Designing a minibinder against a DUF2294 domain

How does a small protein grip a surface where greasy side chains, charges of both signs and exposed backbone lie side by side? That was the problem posed by a helix, a loop and a strand on a DUF2294 domain-containing protein from a Deltaproteobacteria bacterium.

Here was the target: MGEFTRTKGEIEAAISEAIVRFEIDYMGRGPKEARSYIVEDIILVRLKGMLTPAEQHLTKTADGVDLIKKMRATIIDSARAEFSRVITNTTGIAVRDILTDISTDTGERIFVFILDRNLGRELTRKMSP

And here was the starting binder, 63 residues long: EEVKFKAEYYRNKDGGEYVIATFYTDDTSVTFVYDVDENDREEAERFIERVRREYERRFRRRR

Predicted structure:
Amino acid sequence: MGEFTRTKGEIEAAISEAIVRFEIDYMGRGPKEARSYIVEDIILVRLKGMLTPAEQHLTKTADGVDLIKKMRATIIDSARAEFSRVITNTTGIAVRDILTDISTDTGERIFVFILDRNLGRELTRKMSP
Amino acid sequence: EEVKFKAEYYRNKDGGEYVIATFYTDDTSVTFVYDVDENDREEAERFIERVRREYERRFRRRR
């Protein structure tokens, strides 16, 4: 009774905005677009427009692709705790693992955050932490 | 399903400025980011309005 504070869409928006701010601060540049999806006990975040024009030119060779993937993976590895904290601060739920990669073909990054609880089910008809 | 919109100006530590604009409903959301440093602020405001009109039309619902 009256315990709902945020909808699924509101939480997804908050996640996207927090990830965008972190990307801007940590990478010096944000994506062009972000969407977040809460599906059962995972959160999928899709970031579009991750590559700069210079990086887009580098994707034309295998060496360029490898360099981009190594650089960005190293940056993500150094910030895994902070990415987890962004999700926990937004949802109240601890993150068990993070799976992520960038697609140099599309310039998109996908995050999959694996949660300790089934947030999607908790939000089906009410949202109560 | 009612579409809501919010936007903020966000400044990073190095002085870069961005617009973060989000459309959302009870069930879904999308966030767009515009780099103000590459364009003047008037263009940023026009960008926000274009994105707002486009997504309100798309989220107007079943059509």
């Amino acid at each position: 009774m009256g315990e709902f504070t945020r909808t699924k869409g509101e939480i997804e928006a908050a996640i996207s905005e927090a990830i965008v701010r972190f990307e801007i601060d940590y990478m010096g540049r944000g994506p062009k677009e972000a969407r977040s999806y809460i599906v059962e006990d995972i959160i999928l975040v899709r970031l579009k427009g991750m590559l700069t024009p210079a990086e887009q030119h580098l994707t034309k060779t295998a060496d360029g692709v490898d360099l981009i993937k190594k650089m960005r993976a190293t940056i993500i590895d150094s910030a895994r705790a902070e990415f987890s904290r962004v999700i926990t601060n937004t949802t109240g739920i601890a993150v068990r693992d993070i799976l992520t990669d960038i697609s140099t073909d599309t310039g998109e990054r996908i995050f999959v955050f694996i949660l300790d609880r089934n947030l999607g089910r908790e939000l089906t008809r009410k949202m109560s932490p | 399903e009612e579409v809501k919109f919010k936007a903020e100006y966000y400044r990073n530590k190095d002085g870069g400025e961005y617009v973060i604009a989000t459309f959302y409903t009870d069930d879904t959301s999308v966030t767009f980011v515009y780099d103000v440093d590459e364009n003047d602020r008037e263009e940023a405001e026009r960008f926000i309005e274009r994105v707002r009109r486009e997504y309100e039309r798309r989220f107007r619902r079943r059509r």

Every structure here, and every gain, loss or tie, was computed rather than measured. The binder met the target with three strands. Throughout, swapped residues belong to the binder, and the partners they touched belong to the target.

Round one changed glutamate 8 to aspartate and serine 29 to tryptophan. The glutamate had formed a salt bridge with Arg21, and the serine a hydrogen bond to the Ala13 backbone. With both applied, contact with the target was predicted to weaken sharply. Both bonds vanished, and the tryptophan lay against Gly9 and Ala13. Lost reach, added bulk or both could have been responsible.

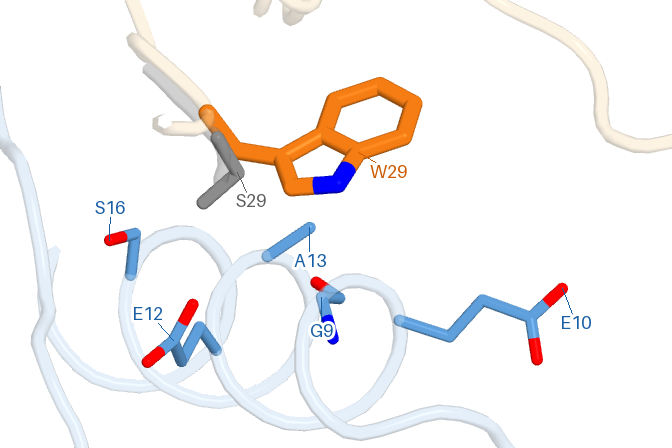
Serine 29 to tryptophan near the target's Gly9 and Ala13, with the old side chain gray, the new one orange and target residues blue. Here and below, any dashes link polar atoms that lie close in one sampled model; the discussion ignores those that don't recur across predictions.

Round two began again from the start, changing lysine 6 to arginine and arginine 58 to glutamate. The lysine had paired with Glu17, while position 58 had no steady partner. For this variant, predicted affinity improved, making it the best design so far. The new arginine kept the salt bridge and the glutamate found no partner, so the contacts left the gain unexplained.

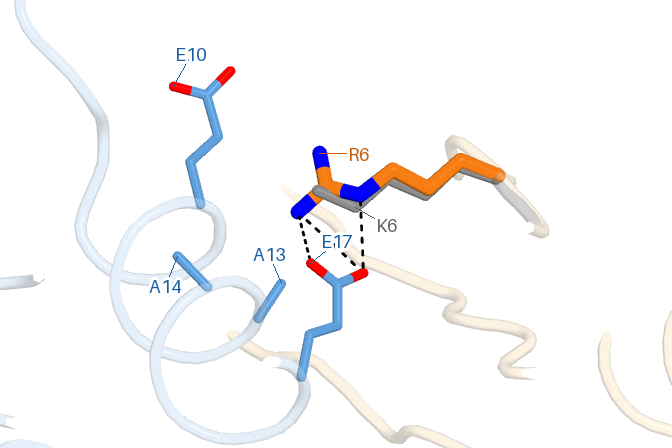
Lysine 6 to arginine near the target's Glu17.

Next came tyrosine 18 to phenylalanine and aspartate 27 to glutamate. The tyrosine had touched Ile24 and hydrogen-bonded to the Gly28 backbone; the aspartate had a backbone hydrogen bond with Lys8. Modeling suggested that the binder retained its affinity, and neither swap was kept. Phenylalanine met Ile24 and Arg29, while glutamate paired with Lys8. The hydroxyl seemed dispensable, unless that new pair compensated.

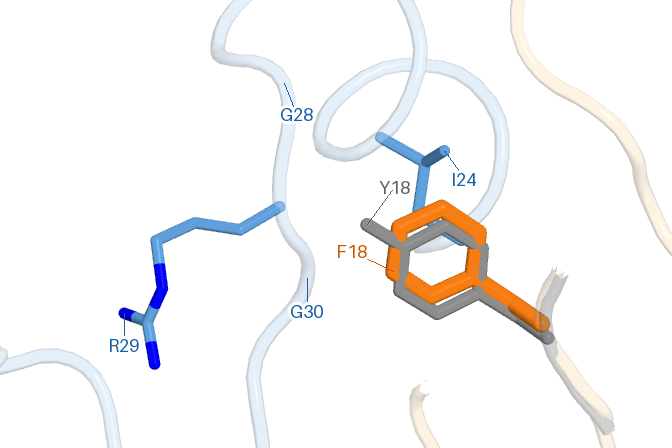
Tyrosine 18 to phenylalanine near the target's Ile24, Gly28 and Arg29.

Round four changed arginine 6 to alanine and threonine 22 to valine. Both had made polar contacts with Glu17, and the threonine also touched Ala13. Against the best design so far, predicted binding was weaker. Neither new side chain could bond to Glu17, which probably left that carboxylate short of partners.

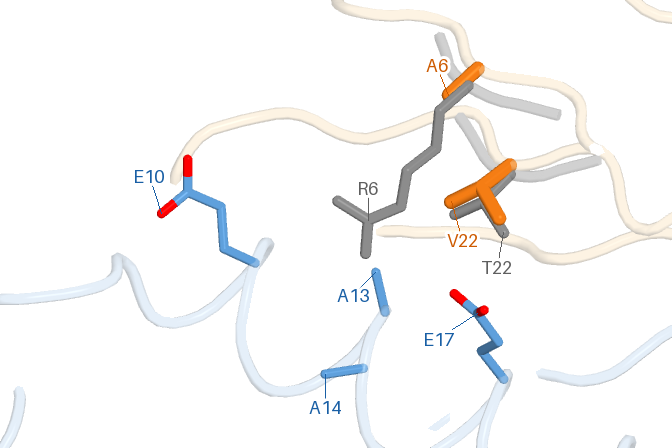
Arginine 6 to alanine and threonine 22 to valine near the target's Ala13 and Glu17.

Round five changed valine 30 to aspartate and valine 33 to phenylalanine. The first had rested on Glu33 and Arg35, the second on Val20, Pro31 and Lys32. When these swaps were applied, modeled binding weakened greatly. Aspartate paired with Arg35 but faced the like charge of Glu33. The ring reached Ile24, and the binder's Tyr10 lost its Ile24 contact and its hydrogen bond to Asp25, suggesting crowding alongside repulsion.

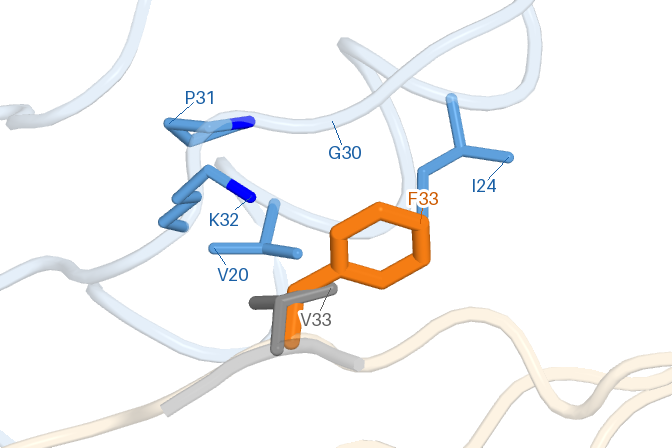
Valine 33 to phenylalanine near the target's Val20, Ile24 and Pro31.

Round six changed isoleucine 20 to valine and valine 33 to histidine, two positions that had touched the target's Val20. For this pair, predicted affinity declined steeply. Histidine reached Ile24, the binder's Tyr10 lost the same contacts, and its Glu8 let go of Arg21. Bulk at 33 again looked suspect, though it was not tested alone.

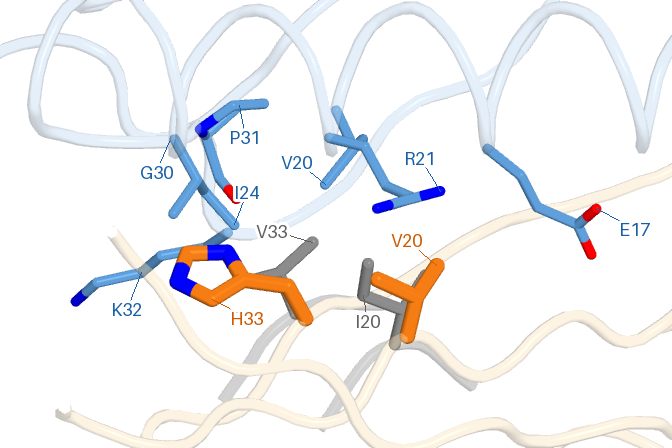
Isoleucine 20 to valine and valine 33 to histidine near the target's Val20 and Ile24.

Then came tyrosine 24 to leucine, where the ring had lain against Glu10 and Ala13. Modeling suggested that affinity was about unchanged, and the tyrosine stayed. Leucine touched the same two residues, so an aromatic ring appeared unnecessary there.

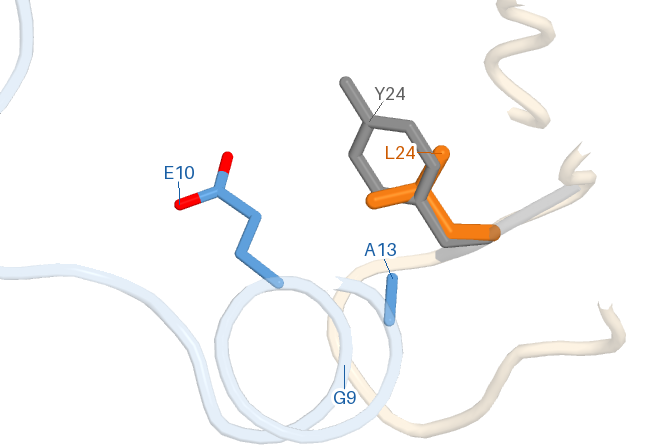
Tyrosine 24 to leucine near the target's Glu10 and Ala13.

Round eight changed that same tyrosine 24 to lysine, and threonine 22, which hydrogen-bonded to Glu17, to aspartate. Compared with the best design so far, predicted binding was far weaker. Lysine preserved the packing, but aspartate put a negative charge beside Glu17, making repulsion the likelier cause.

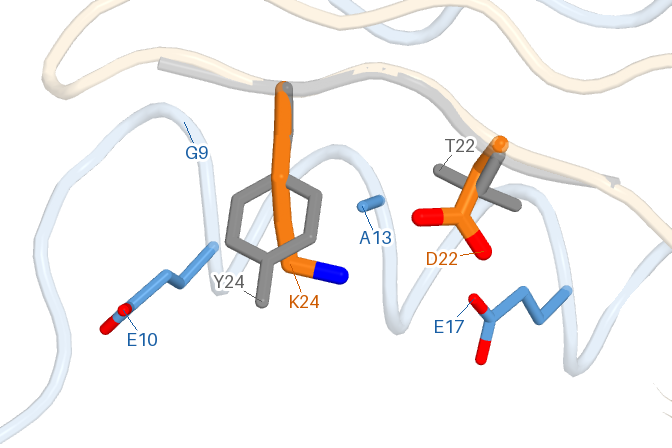
Threonine 22 to aspartate and tyrosine 24 to lysine near the target's Glu10, Ala13 and Glu17.

Round nine combined tyrosine 18 to tryptophan, valine 33 to alanine and alanine 44 to glycine. The tyrosine had contacted Ile24 and Gly28, the valine Val20, Pro31 and Lys32, and the alanine nothing steadily. With all three applied, contact was predicted to strengthen, and they were carried forward. Tryptophan spread over Ile24, Arg29 and Gly30, alanine kept the backbone bond to Lys32, and the binder's Ile20 reached Ile24. Growing one side chain while shrinking another may have improved the fit, but no single swap could claim the credit.

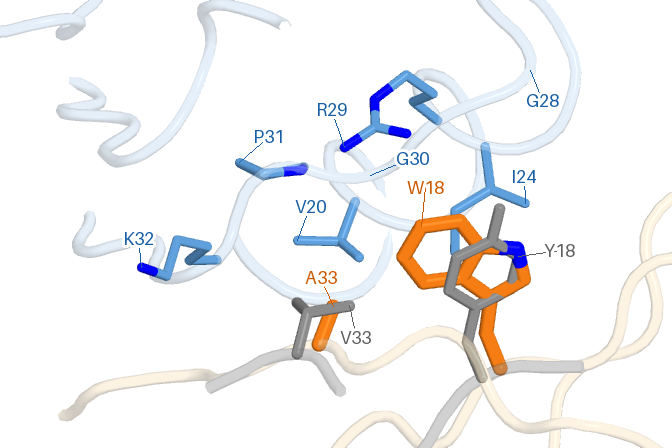
Tyrosine 18 to tryptophan and valine 33 to alanine near the target's Ile24, Gly30 and Lys32.

Round ten changed glutamate 1 to methionine, tyrosine 10 to arginine and serine 29 to threonine. The glutamate had no steady partner, the tyrosine had covered Arg21, Ile24 and Asp25, and the serine had met Ala13. For this variant, computed affinity held steady, and nothing was kept. Arginine paired with Asp25 but sat near the positive Arg21, while threonine added contact with Glu12. Gains and losses may have canceled.

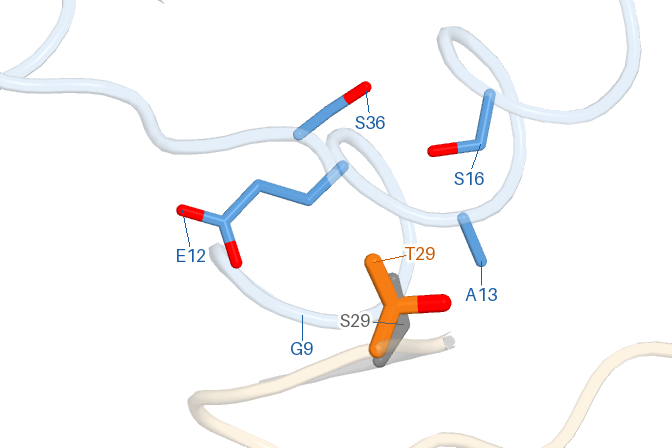
Serine 29 to threonine near the target's Glu12 and Ala13.

Next was threonine 25 to tyrosine, at a loop position that only grazed Thr7, Gly9 and Glu10. Modeling suggested that the binder lost affinity. The ring found no partner, and the binder's Thr22, Tyr24 and Asp26 each lost contact, as though the loop had shifted.

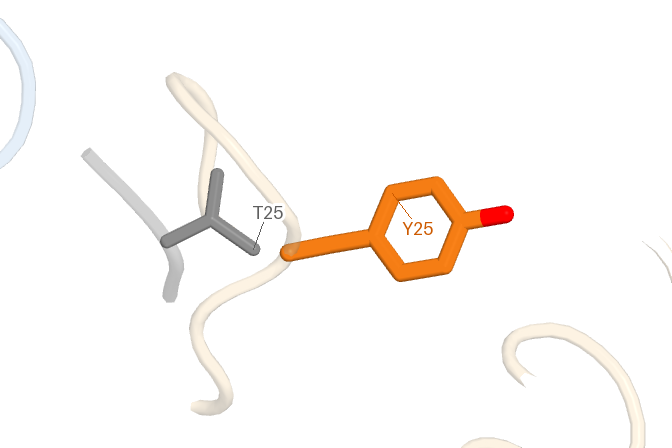
Threonine 25 to tyrosine, with the old binder laid onto the new pose and no target residue near enough to draw.

Round twelve changed isoleucine 20, seated on the target's Val20 and Ile24, to phenylalanine. Beside the best design so far, predicted binding was weaker. The ring added Arg21, but the binder's Thr22 lost Ala13. Perhaps the larger side chain propped the strand away from the target's helix.

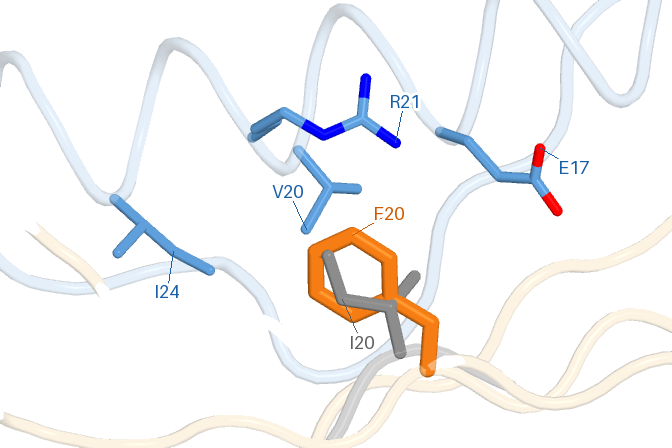
Isoleucine 20 to phenylalanine near the target's Val20, Arg21 and Ile24.

Round thirteen changed phenylalanine 32, which leaned on Glu33, to alanine. When this swap was applied, binding was expected to strengthen, and it joined the best design so far. Alanine merely brushed Lys32 and Glu33. No new contact explained the gain, though removing the ring may have let the strands settle together.

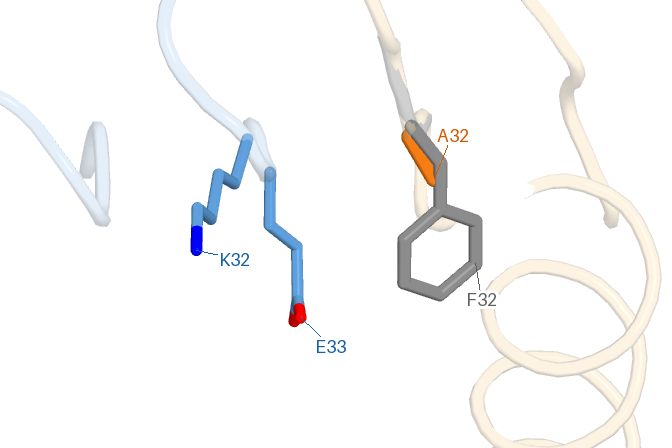
Phenylalanine 32 to alanine near the target's Lys32 and Glu33.

Round fourteen paired serine 29 to threonine with threonine 31 to alanine. The originals had hydrogen-bonded to the backbones of Ala13 and Ala34, respectively. For this variant, predicted affinity fell sharply. The Ala34 bond survived; the Ala13 bond did not, despite wider packing. Threonine 29 had appeared in round ten without a net loss, so suspicion fell on the alanine or the combination.

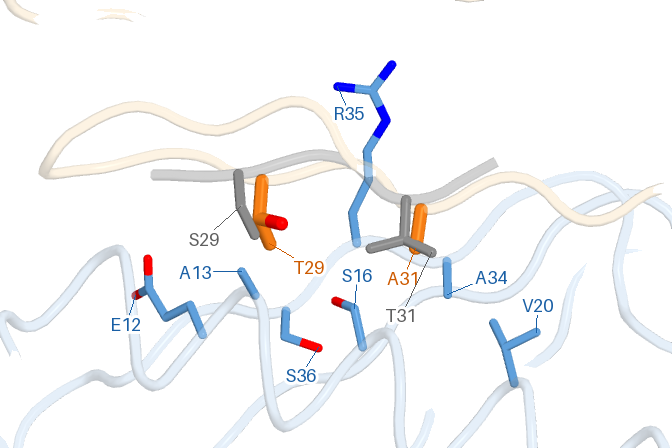
Serine 29 to threonine and threonine 31 to alanine near the target's Ala13, Ser16 and Ala34.

Round fifteen tried tyrosine 10 to arginine alone, replacing the ring over Arg21, Ile24 and Asp25. Modeling suggested a loss of affinity. The salt bridge to Asp25 apparently could not repay the lost Ile24 packing and the repulsion from Arg21, a cost that round ten's other swaps may have masked.

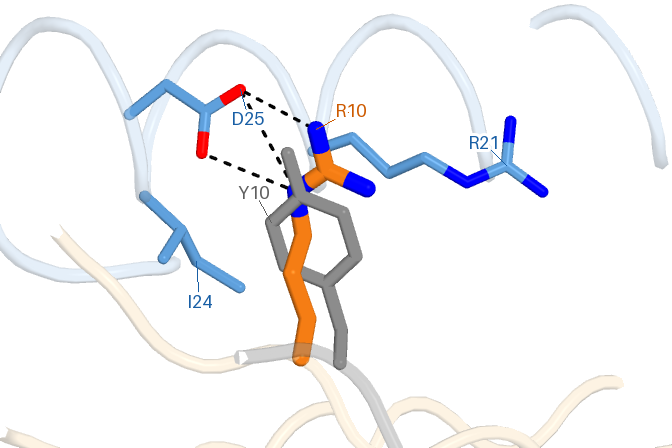
Tyrosine 10 to arginine near the target's Arg21, Ile24 and Asp25.

Round sixteen changed asparagine 12 to alanine, valine 30 to phenylalanine and aspartate 35 to serine. The asparagine had touched Ile24, the valine Glu33 and Arg35, and the aspartate nothing steadily. Relative to the best design so far, computed binding was weaker. Phenylalanine kept the valine's partners, while alanine scarcely reached Ile24, one possible source of the loss.

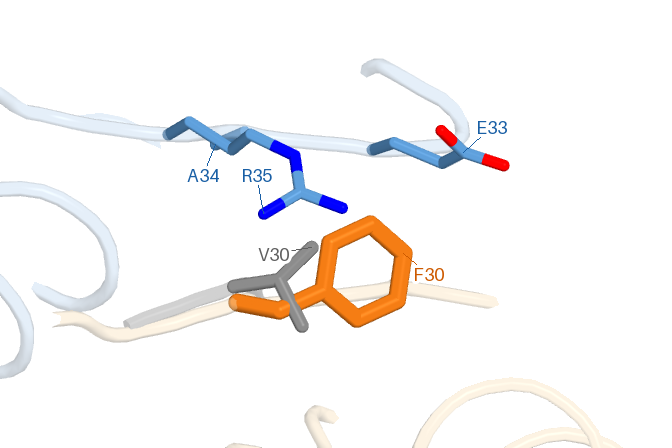
Valine 30 to phenylalanine near the target's Glu33 and Arg35.

Round seventeen combined asparagine 12 to alanine, tryptophan 18 to tyrosine and aspartate 26 to glutamate. The first two had shared Ile24, and the aspartate had held Thr7, Lys8 and Gly9. With these applied, contact was predicted to weaken. Glutamate kept those partners, but tyrosine lacked the tryptophan's reach to Arg29 and Gly30, and the binder's Ile20 lost Ile24. Thinner packing there seemed a plausible cause.

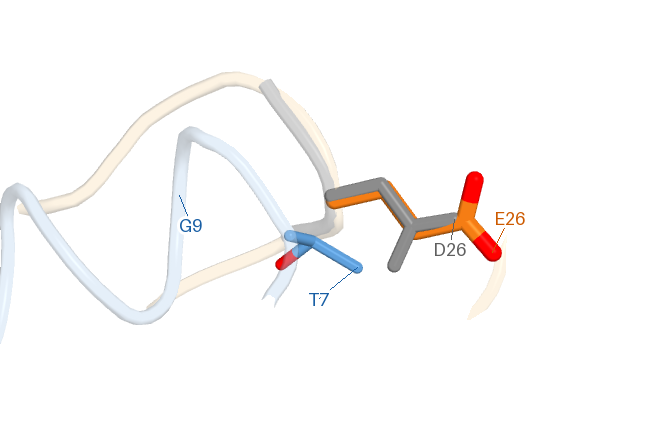
Aspartate 26 to glutamate near the target's Thr7 and Gly9.

Round eighteen changed glutamate 56, a helix residue with no steady target partner, to valine. For this variant, predicted affinity declined. Valine had no partner either, so the interface offered no explanation, although valine generally suits helices less well.

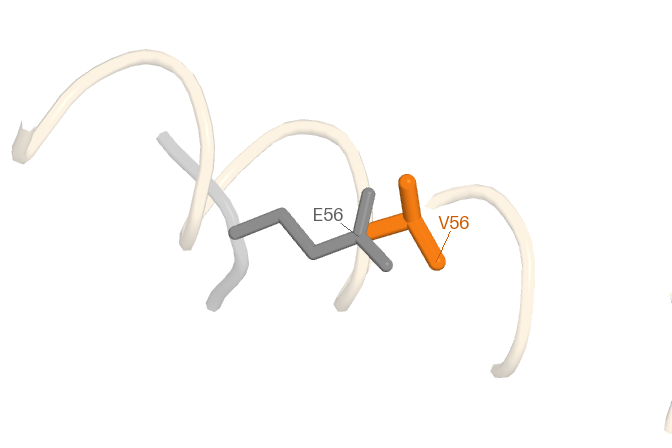
Glutamate 56 to valine, with no target residue near enough to draw.

The overall best came from round thirteen and carried Arg6, Trp18, Ala32, Ala33, Gly44 and Glu58. It was predicted to bind far better than the start, with a confidently modeled interface in which its Phe47 also touched the target's Lys32 and its Glu58 paired with Arg35.

Its sequence was: EEVKFRAEYYRNKDGGEWVIATFYTDDTSVTAAYDVDENDREEGERFIERVRREYEREFRRRR

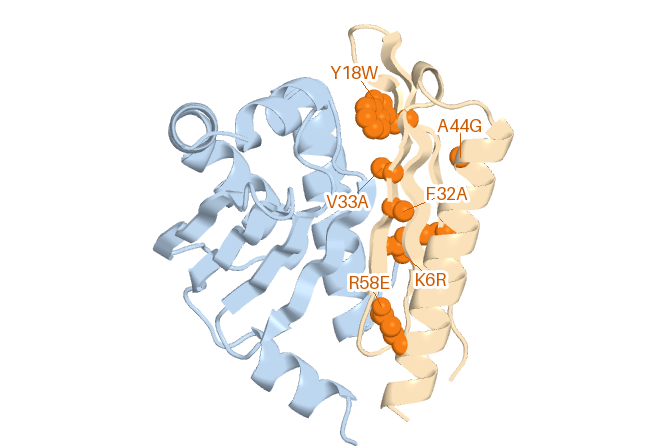
The whole final complex, with the target pale blue, the binder pale orange and side chains that differ from the start as orange spheres.

So what did this target want? The predictions favored backbone hydrogen bonds from binder positions 31 and 33 to the target's strand, with small side chains at 32 and 33. Around the target's Val20 and Ile24, they favored the binder's Tyr10, Trp18 and Ile20, probably helped by Asn12. Along the target's helix, they favored Arg6 and Thr22 as partners for Glu17, Glu8 for Arg21, and a small Ser29 against Ala13, while binder position 24 accepted tyrosine or leucine. They disfavored aromatic rings at binder positions 20 and 25, arginine at 10 and valine at 56, and, on the evidence of combined swaps only, bulk at 29 or 33 and acids facing the target's glutamates.